# Editing a minibinder against a DUF4124 domain-containing protein

The surface that the binder covered on its target, a DUF4124 domain-containing protein, consisted mostly of loops beside a few strands. It offered aromatic and aliphatic side chains to pack against, charged groups to pair with, and backbone atoms available for hydrogen bonds.

Target sequence: MLSSLLTSALALALLAGPAPGWDGVYSYTQDGGRTAGGSPILVTWRLTLKGEACEFHGEGFQTLETFQCTAHATPQGLEVRFLRYPPPATGNRFGVEVYKPGAPLFTLSRLQGRVLTRWTGFVPDEGVARSPAPYLKKVK

Starting minibinder, 67 residues: MPQPVDRNEFRRTALAILRNYLRGNPKDRRAIARAARDIRSRFLKAGFDEEDVESFLRDVIEEVARR

Predicted structure:
């Protein structure tokens, strides 16, 4: 017969999951203007969070990148770190390991109910702000 | 026609390659030349436009030289 203390400890351990409130899908569309031929230069970045597991995907003008990542709760919000390229890949589409496991990519925080992104090890475009700003927005 | 190259993805990739070649000596000219050859080869094999690759490569190498 399990003691009340053992039952309580197991229940607390089962309830001690990842920080709540970040799960979902977030999107940011990078607008690079137009080519000389007038075609739009758009890349959409999508972050999918489920617990500590995440995926970060970019698709658009000459861009097709997917990173598997890990989400780490902090007192200020959430830190997203590179985990791996989706197997069987070991690098990006050019065969290059741009990031190593554990490398910080960006952080999320909240200000007055809005999600703010601070780009760190990953920068979608050199022109983005490096301070917290409303890049990734929850869409689901 | 060769594909145009996205400058942001080129830069991220090229800087990663340069870092790997330059370990221990950020001013090693021979390592820079080897890295540049590697970068050029990868992007040209992927079908990107040679003029874009050479222009972006020059820009990235100049950026590294400023550090």
């Amino acid at each position: 017969m399990l003691s009340s203390l053992l039952t309580s400890a197991l229940a607390l351990a089962l309830l001690a999951g990842p920080a709540p409130g970040w799960d979902g899908v977030y999107s940011y569309t990078q607008d690079g203007g137009r080519t000389a031929g007038g075609s739009p230069i758009l890349v959409t970045w999508r972050l999918t969070l489920k617990g500590e597991a995440c995926e970060f995907h970019g698709e658009g003008f000459q861009t097709l990148e997917t990173f598997q990542c890990t989400a780490h709760a902090t007192p200020q919000g959430l830190e997203v770190r590179f985990l791996r390229y989706p197997p069987p890949a070991t690098g990006n589409r050019f065969g290059v390991e741009v990031y190593k496991p554990g490398a910080p990519l960006f952080t999320l925080s909240r200000l007055q109910g809005r999600v703010l992104t601070r780009w760190t090890g990953f920068v979608p475009d050199e022109g983005v702000a490096r301070s917290p700003a409303p890049y990734l927005k929850k869409v689901k | 026609m060769p594909q145009p190259v996205d400058r942001n993805e080129f830069r991220r990739t090229a800087l990663a390659i340069l870092r790997n070649y330059l370990r221990g000596n950020p001013k090693d000219r021979r390592a820079i030349a080897r890295a540049a050859r590697d970068i050029r080869s990868r992007f040209l094999k992927a079908g990107f436009d040679e003029e874009d690759v050479e222009s972006f490569l020059r820009d990235v190498i100049e950026e590294v030289a400023r550090r």

All structures and effects on binding described here came from a prediction model, with nothing measured in a laboratory.

In the starting model, the binder's N-terminal loop lay against target Q62. Helix 1 reached both the target loop from F122 to E126 and the one bearing F94, V96 and V98, which helix 2 also touched. Each mutant carried two binder edits and was compared with the incumbent, the best design up to that point.

## The helices against the target's F94 loop

The first mutant changed A to L at position 16 and A to G at position 46, and it was predicted to bind far worse. The alanines had rested on target V98 and F94, respectively. Leucine may have crowded a close fit, while glycine removed a methyl group and may have loosened helix 2. The model could not place the mutant reliably, so neither idea could be checked.

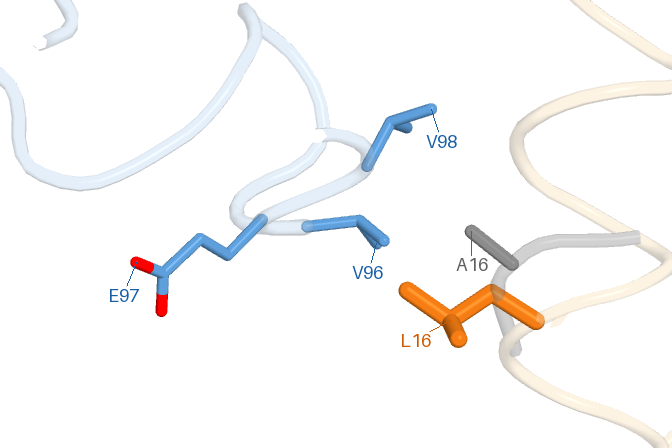
A to L at position 16 near target V96, E97 and V98, with the old side chain gray, the new one orange and target residues blue. In every panel, a dashed line is a polar contact in that particular model; the text goes by what most predictions agree on, which may be fewer bonds.

With V to S at position 5 and I to D at position 17, predicted binding was much weaker. Binder V5 had only grazed target Q62, whereas binder I17 had packed against target V96. No trustworthy pose emerged, but a carboxylate is costly to strip of water beside a hydrophobic group, making aspartate the likelier cause.

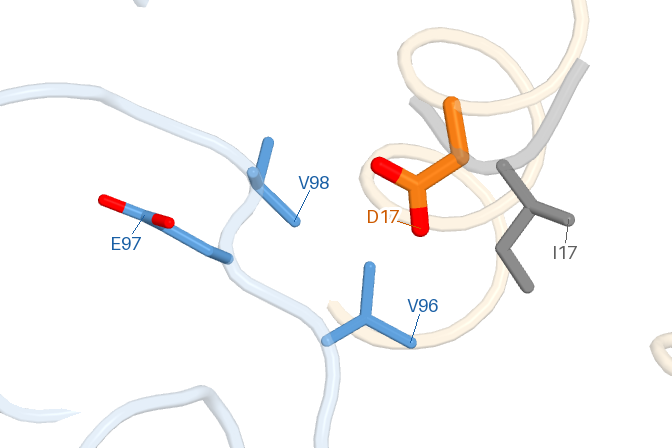
I to D at position 17 near target V96, E97 and V98, with the mutant laid onto the earlier design's pose.

Changing T to I at position 13 and F to W at position 43 left the mutant far behind in the prediction. Binder T13 had hydrogen-bonded to target N92 while packing against target F94 and V96, a double role that isoleucine cannot fill without a hydroxyl. Binder F43 had also met target F94. The new pose was uncertain, and either edit could have been responsible.

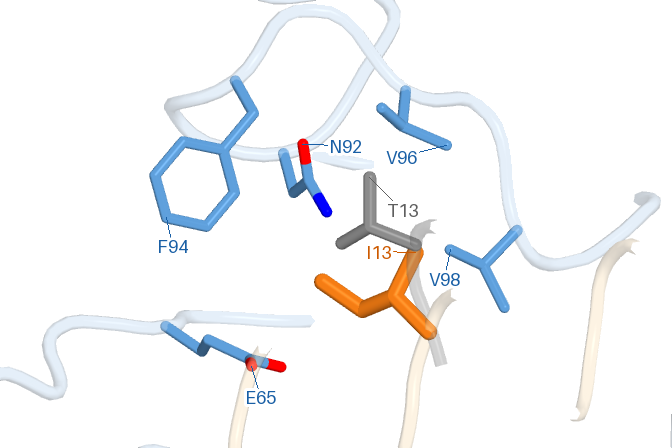
T to I at position 13, with target N92, F94 and V96 among its neighbors.

## The N-terminal loop and the helix 2 region

A mutant with D to N at position 6 and F to S at position 48 was predicted to bind better. Binder D6 had used its backbone to hydrogen-bond with target Q62. Asparagine still packed there but bonded to target T63 and the backbone of target F61, plausibly because an amide can donate hydrogen bonds as well as accept them. Binder S48 gave up most of the old ring's contact with target F94, so that packing appeared dispensable. Both edits were carried forward.

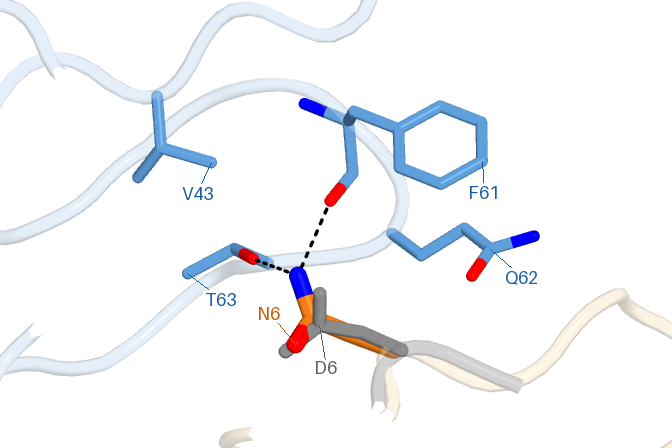
D to N at position 6 beside target V43, F61, Q62 and T63.

The combination of A to M at position 46 and S to A at position 55 came out ahead in the prediction. Methionine packed against target F94 as alanine had, and its longer, flexible chain may have covered the ring more fully. Binder position 55 made no lasting target contact in either form, though alanine may have steadied helix 3. Both edits joined the incumbent, with their separate contributions unknown.

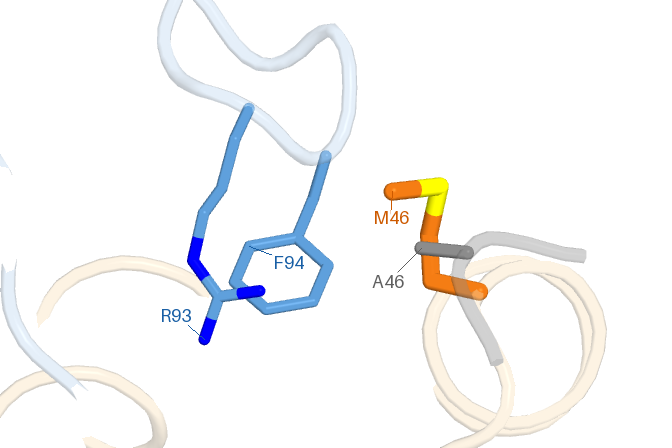
A to M at position 46 beside target R93 and F94.

Predicted binding became far weaker with N to Y at position 6 and F to S at position 43. Neither new side chain held on to the target, so the bonds to target F61 and T63 disappeared along with one contact on target F94. Elsewhere, binder R42 lost its contacts with target G95 and V96, suggesting a disturbance beyond the edited sites.

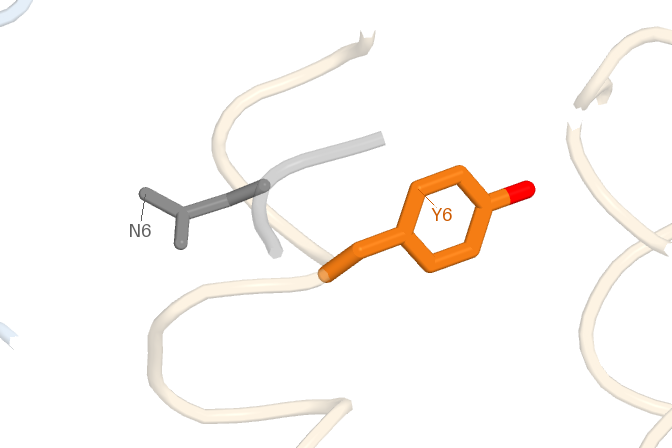
N to Y at position 6, with the old binder laid onto the new pose.

The next mutant, R to Y at position 42 with M to E at position 46, was predicted to bind much worse. Binder R42 had hydrogen-bonded to the backbone of target F94 and G95, and tyrosine kept only the packing against target V96. Glutamate still touched target F94 but brought a charge to a nonpolar ring. Staying in contact was apparently not enough when the chemistry changed.

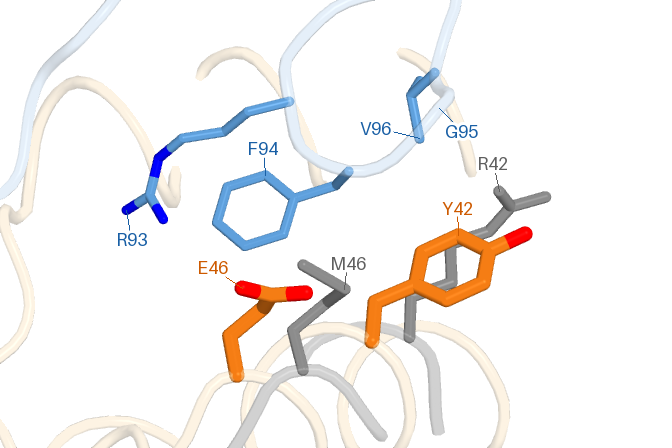
R to Y at position 42 and M to E at position 46 along target R93, F94, G95 and V96.

## Helix 1 and the binder residues around target F94

Editing R to V at position 12 and S to T at position 48 weakened predicted binding. Binder R12 had formed a salt bridge with target E65, packed against target F122 and bonded to the backbone of target V123 and P124. Short, nonpolar valine replaced all this with packing on target V98. That probably mattered more than the loss of binder S48's faint contact with target F94.

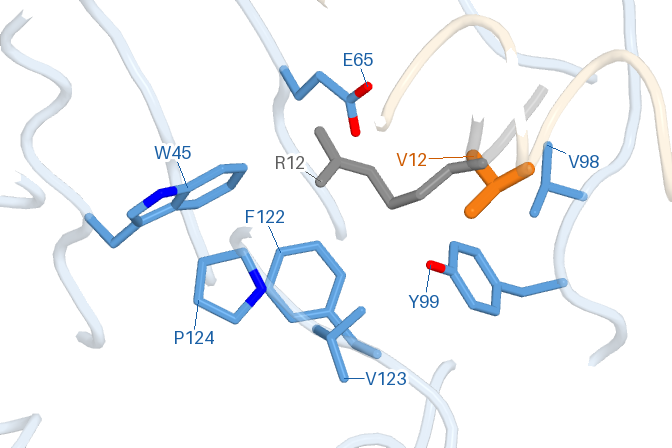
R to V at position 12 among target residues including E65, V98, F122, V123 and P124.

The mutant bearing F to W at position 43 and S to W at position 48 came out far behind in the prediction. Binder W43 still packed against target F94, but binder W48 found no stable partner, and binder R42 lost its hold on target G95 and V96. The added bulk may have shifted helix 2 against the loop.

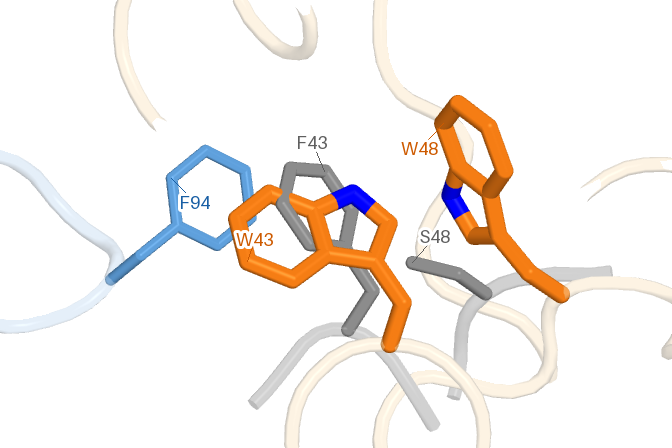
F to W at position 43 and S to W at position 48, shown with target F94.

A to T at position 16, together with F to S at position 43, gave weaker predicted binding. Threonine packed against target V96 where alanine had met target V98, and serine scarcely reached target F94. Binder F10 gained a contact with that ring, which apparently did not make up for the changes. Binder N6 also lost its contacts with target F61.

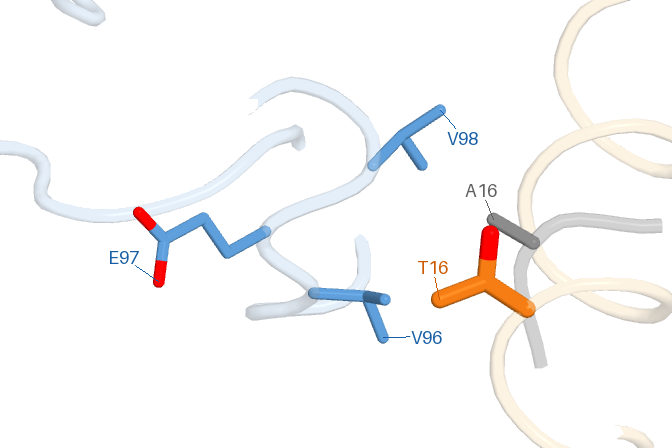
A to T at position 16 near target V96, E97 and V98.

After the edits N to S at position 6 and F to L at position 43, the design was predicted to bind far worse. Serine packed against target Q62 and paired backbones with it, but lacked asparagine's bonds to target F61 and T63. Leucine only brushed target F94, hinting that hydrophobicity alone could not replace the reach and flat face of phenylalanine.

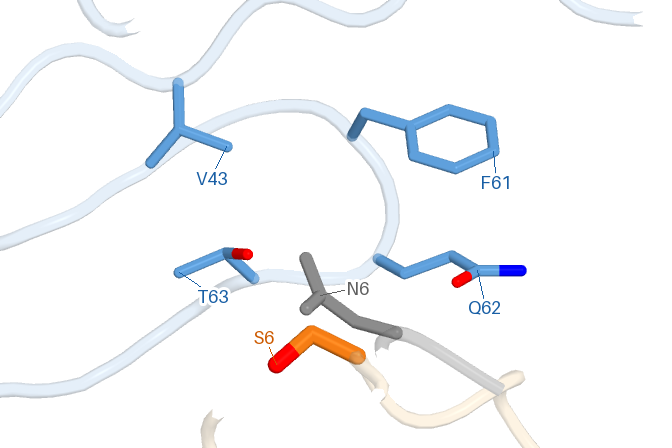
N to S at position 6 beside target V43, F61, Q62 and T63.

Pairing V to I at position 5 with I to Q at position 17 put the mutant behind in the prediction. Binder position 5 traded a glancing contact with target F61 for one with target Q62, and binder N6 stopped packing against target F61. Glutamine still lay against target V96, although its polar amide probably suited that surface less well than a hydrocarbon.

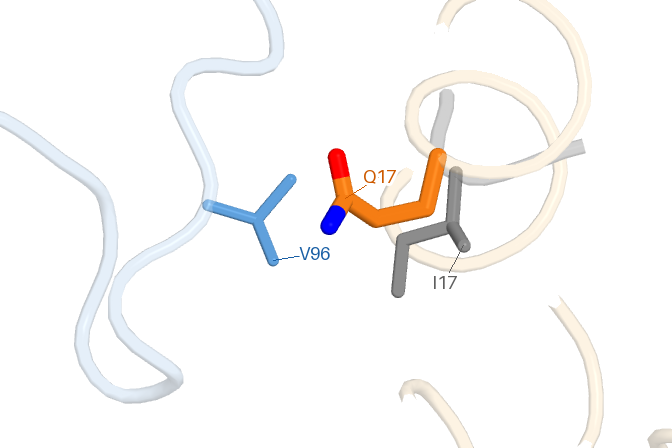
I to Q at position 17 beside target V96.

## Contacts near target F61 and F94

V to I at position 5 was also tried with M to G at position 46, and predicted binding was much weaker. The N-terminal contacts shifted as in the previous mutant, while glycine had no side chain to lay on target F94. Since both mutants shared the isoleucine, the larger drop pointed toward glycine, through lost packing or a more flexible helix.

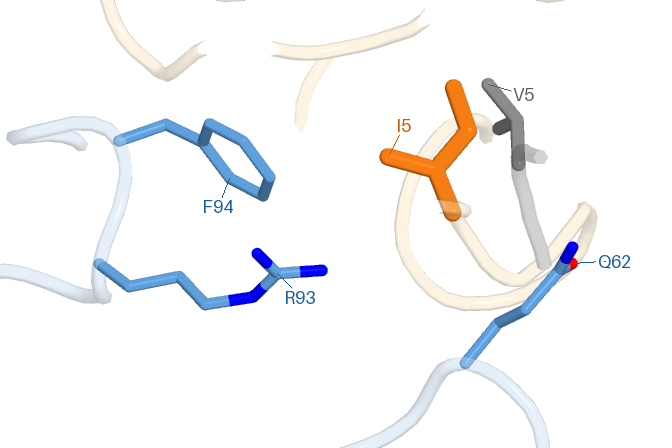
V to I at position 5, shown with target Q62, R93 and F94.

The prediction placed Q to K at position 3 with R to V at position 42 far behind the incumbent. Binder position 3 lost only a marginal contact with target Q62. Valine packed against target F94 but could not reproduce arginine's hydrogen bonds to the loop backbone. Tyrosine had lacked them too, supporting the inference that those bonds mattered.

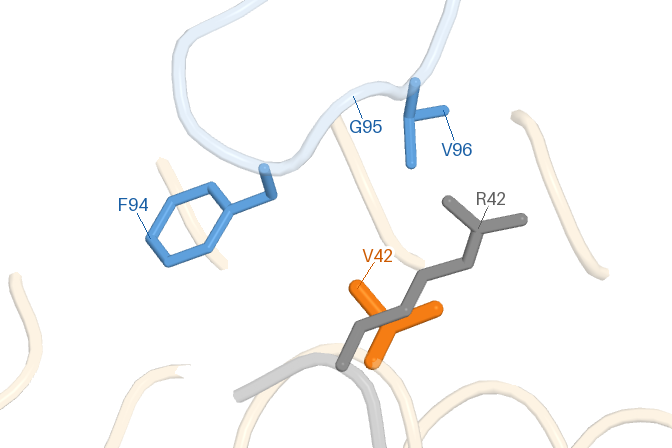
R to V at position 42 beside target F94, G95 and V96.

A mutant combining N to W at position 6 and M to D at position 46 was predicted to bind much worse. Tryptophan merely skimmed target Q62, without the bonds to target F61 and T63. Aspartate stayed against target F94 and gained a salt bridge with target R93. Exposed salt bridges often contribute little because water competes for both charges, and this one evidently did not offset the losses.

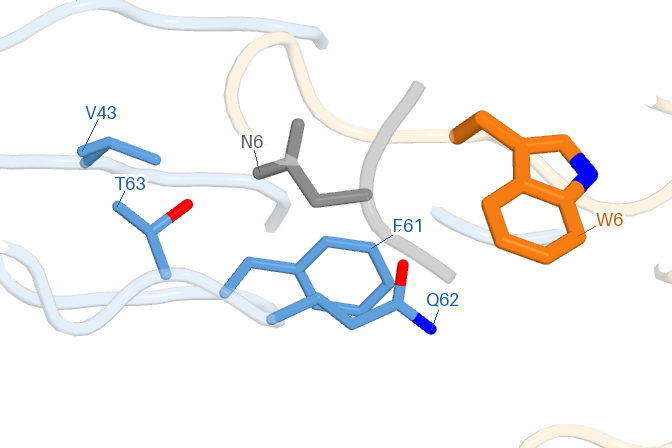
N to W at position 6, shown with target V43, F61, Q62 and T63.

With Q to H at position 3 and F to I at position 43, the design came out far behind in the prediction. Histidine made no persistent contact, isoleucine still packed against target F94, and binder N6 lost its grip on target F61. A branched side chain in place of the ring may have reseated the binder, though the contacts did not fully explain so large a drop.

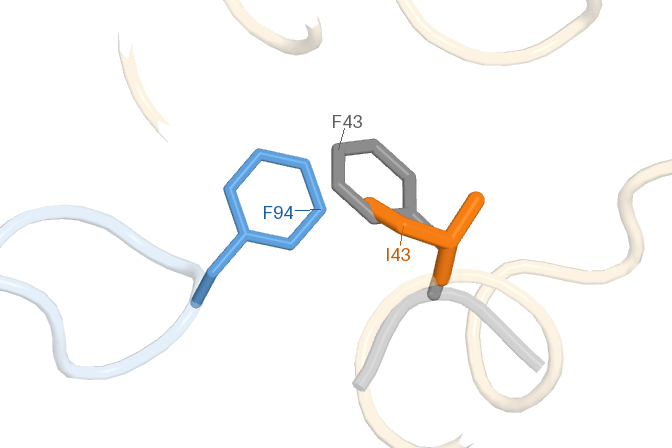
F to I at position 43 beside target F94.

## Along the length of helix 1

Changing N to I at position 8 and E to W at position 9 made predicted binding far weaker. Binder N8 had hydrogen-bonded to target D125. Binder E9, despite sitting near the like charge of target E65, had formed a salt bridge with target R93 and packed against target F94. The replacements were poorly equipped for those polar roles, and the model settled on no dependable arrangement.

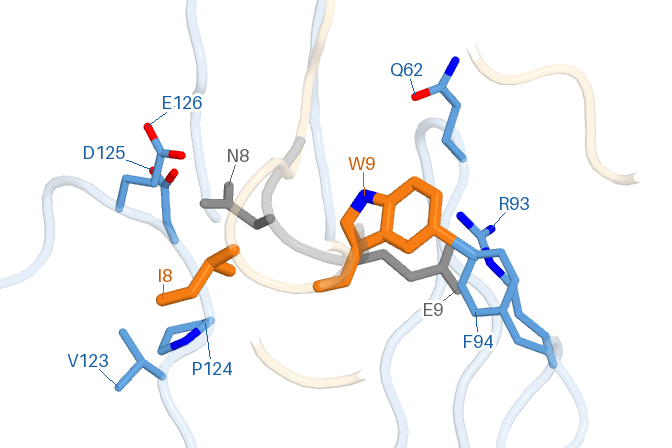
N to I at position 8 and E to W at position 9, with target residues including R93, F94, P124 and D125.

The mutant with E to R at position 9 and R to T at position 42 was predicted to bind far worse. Its pose was too uncertain to read contacts from. Reversing the charge could have eased repulsion from target E65, but would also have turned the attraction to target R93 into repulsion. Threonine was probably too short to reach the backbone of target F94 and G95.

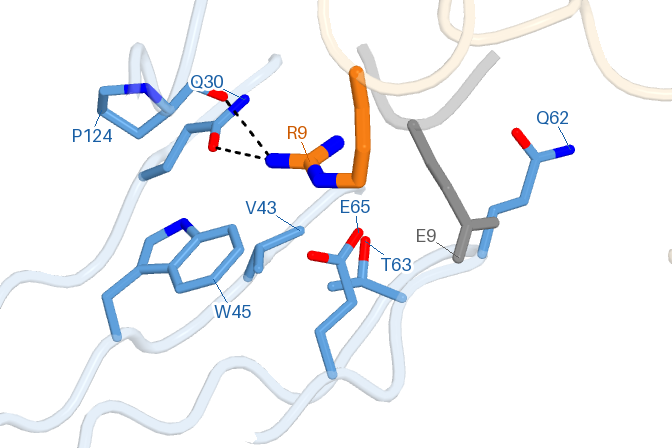
E to R at position 9, with target residues including W45, Q62, T63 and E65.

I to V at position 17, together with R to D at position 19, gave stronger predicted binding. Valine preserved the nonpolar packing against target V96. Binder R19 had hardly touched target V98, and aspartate made no steady contact. Binder E63 no longer sat close to target E126, which may have eased repulsion, but that had also happened in mutants that fell behind. The contacts therefore offered no clear explanation. Both edits were kept.

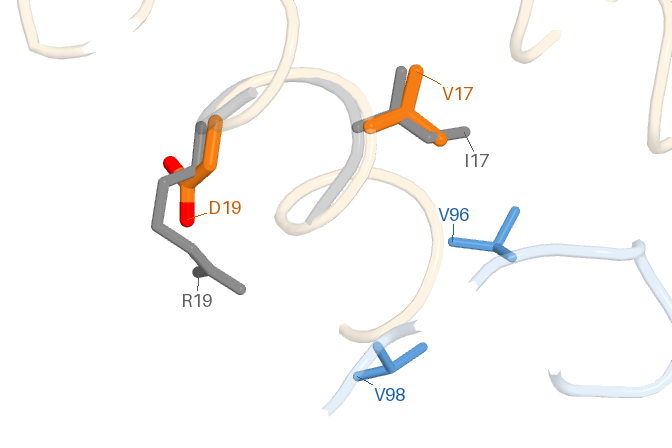
I to V at position 17 and R to D at position 19, shown with target V96 and V98.

## The interface as a whole

That mutant was the best design overall and was predicted to bind far better than the starting minibinder. It carried D to N at position 6, I to V at position 17, R to D at position 19, A to M at position 46, F to S at position 48 and S to A at position 55.

Final sequence: MPQPVNRNEFRRTALAVLDNYLRGNPKDRRAIARAARDIRSRFLKMGSDEEDVEAFLRDVIEEVARR

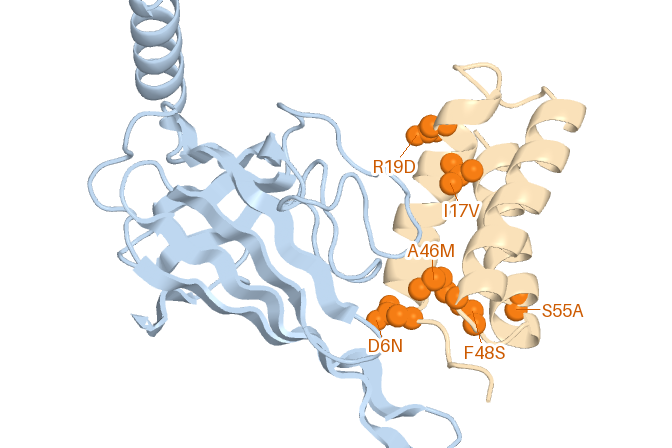
The final complex, with the target pale blue, the binder pale orange and side chains that differ from the start as orange spheres.

Because edits came in pairs, preferences at single positions remained inferences. The predictions favored closely fitted, largely nonpolar cover for the target's F94 loop. Binder F43 and M46 lay on target F94, a branched aliphatic residue at binder position 17 met target V96, and the small binder A16 met target V98. Binder T13 combined packing with a hydrogen bond to target N92.

Around that patch, the predictions favored polar side chains able to reach the target's backbone: asparagine at binder position 6 for target F61, and arginine at binder positions 12 and 42 for the target's V123 and F94 loops. Binder N8, E9 and R11 supplied partners for target D125, R93 and E126, respectively, although position 11 was never edited.

The predictions disfavored mutants that replaced binder F43, even with another hydrophobic residue, or gave up binder N6, R12 or R42. They also argued against glycine or an acid at binder position 46, a polar residue at 17 and extra bulk at 16. An aromatic ring at binder position 48 was not needed for stronger predicted binding.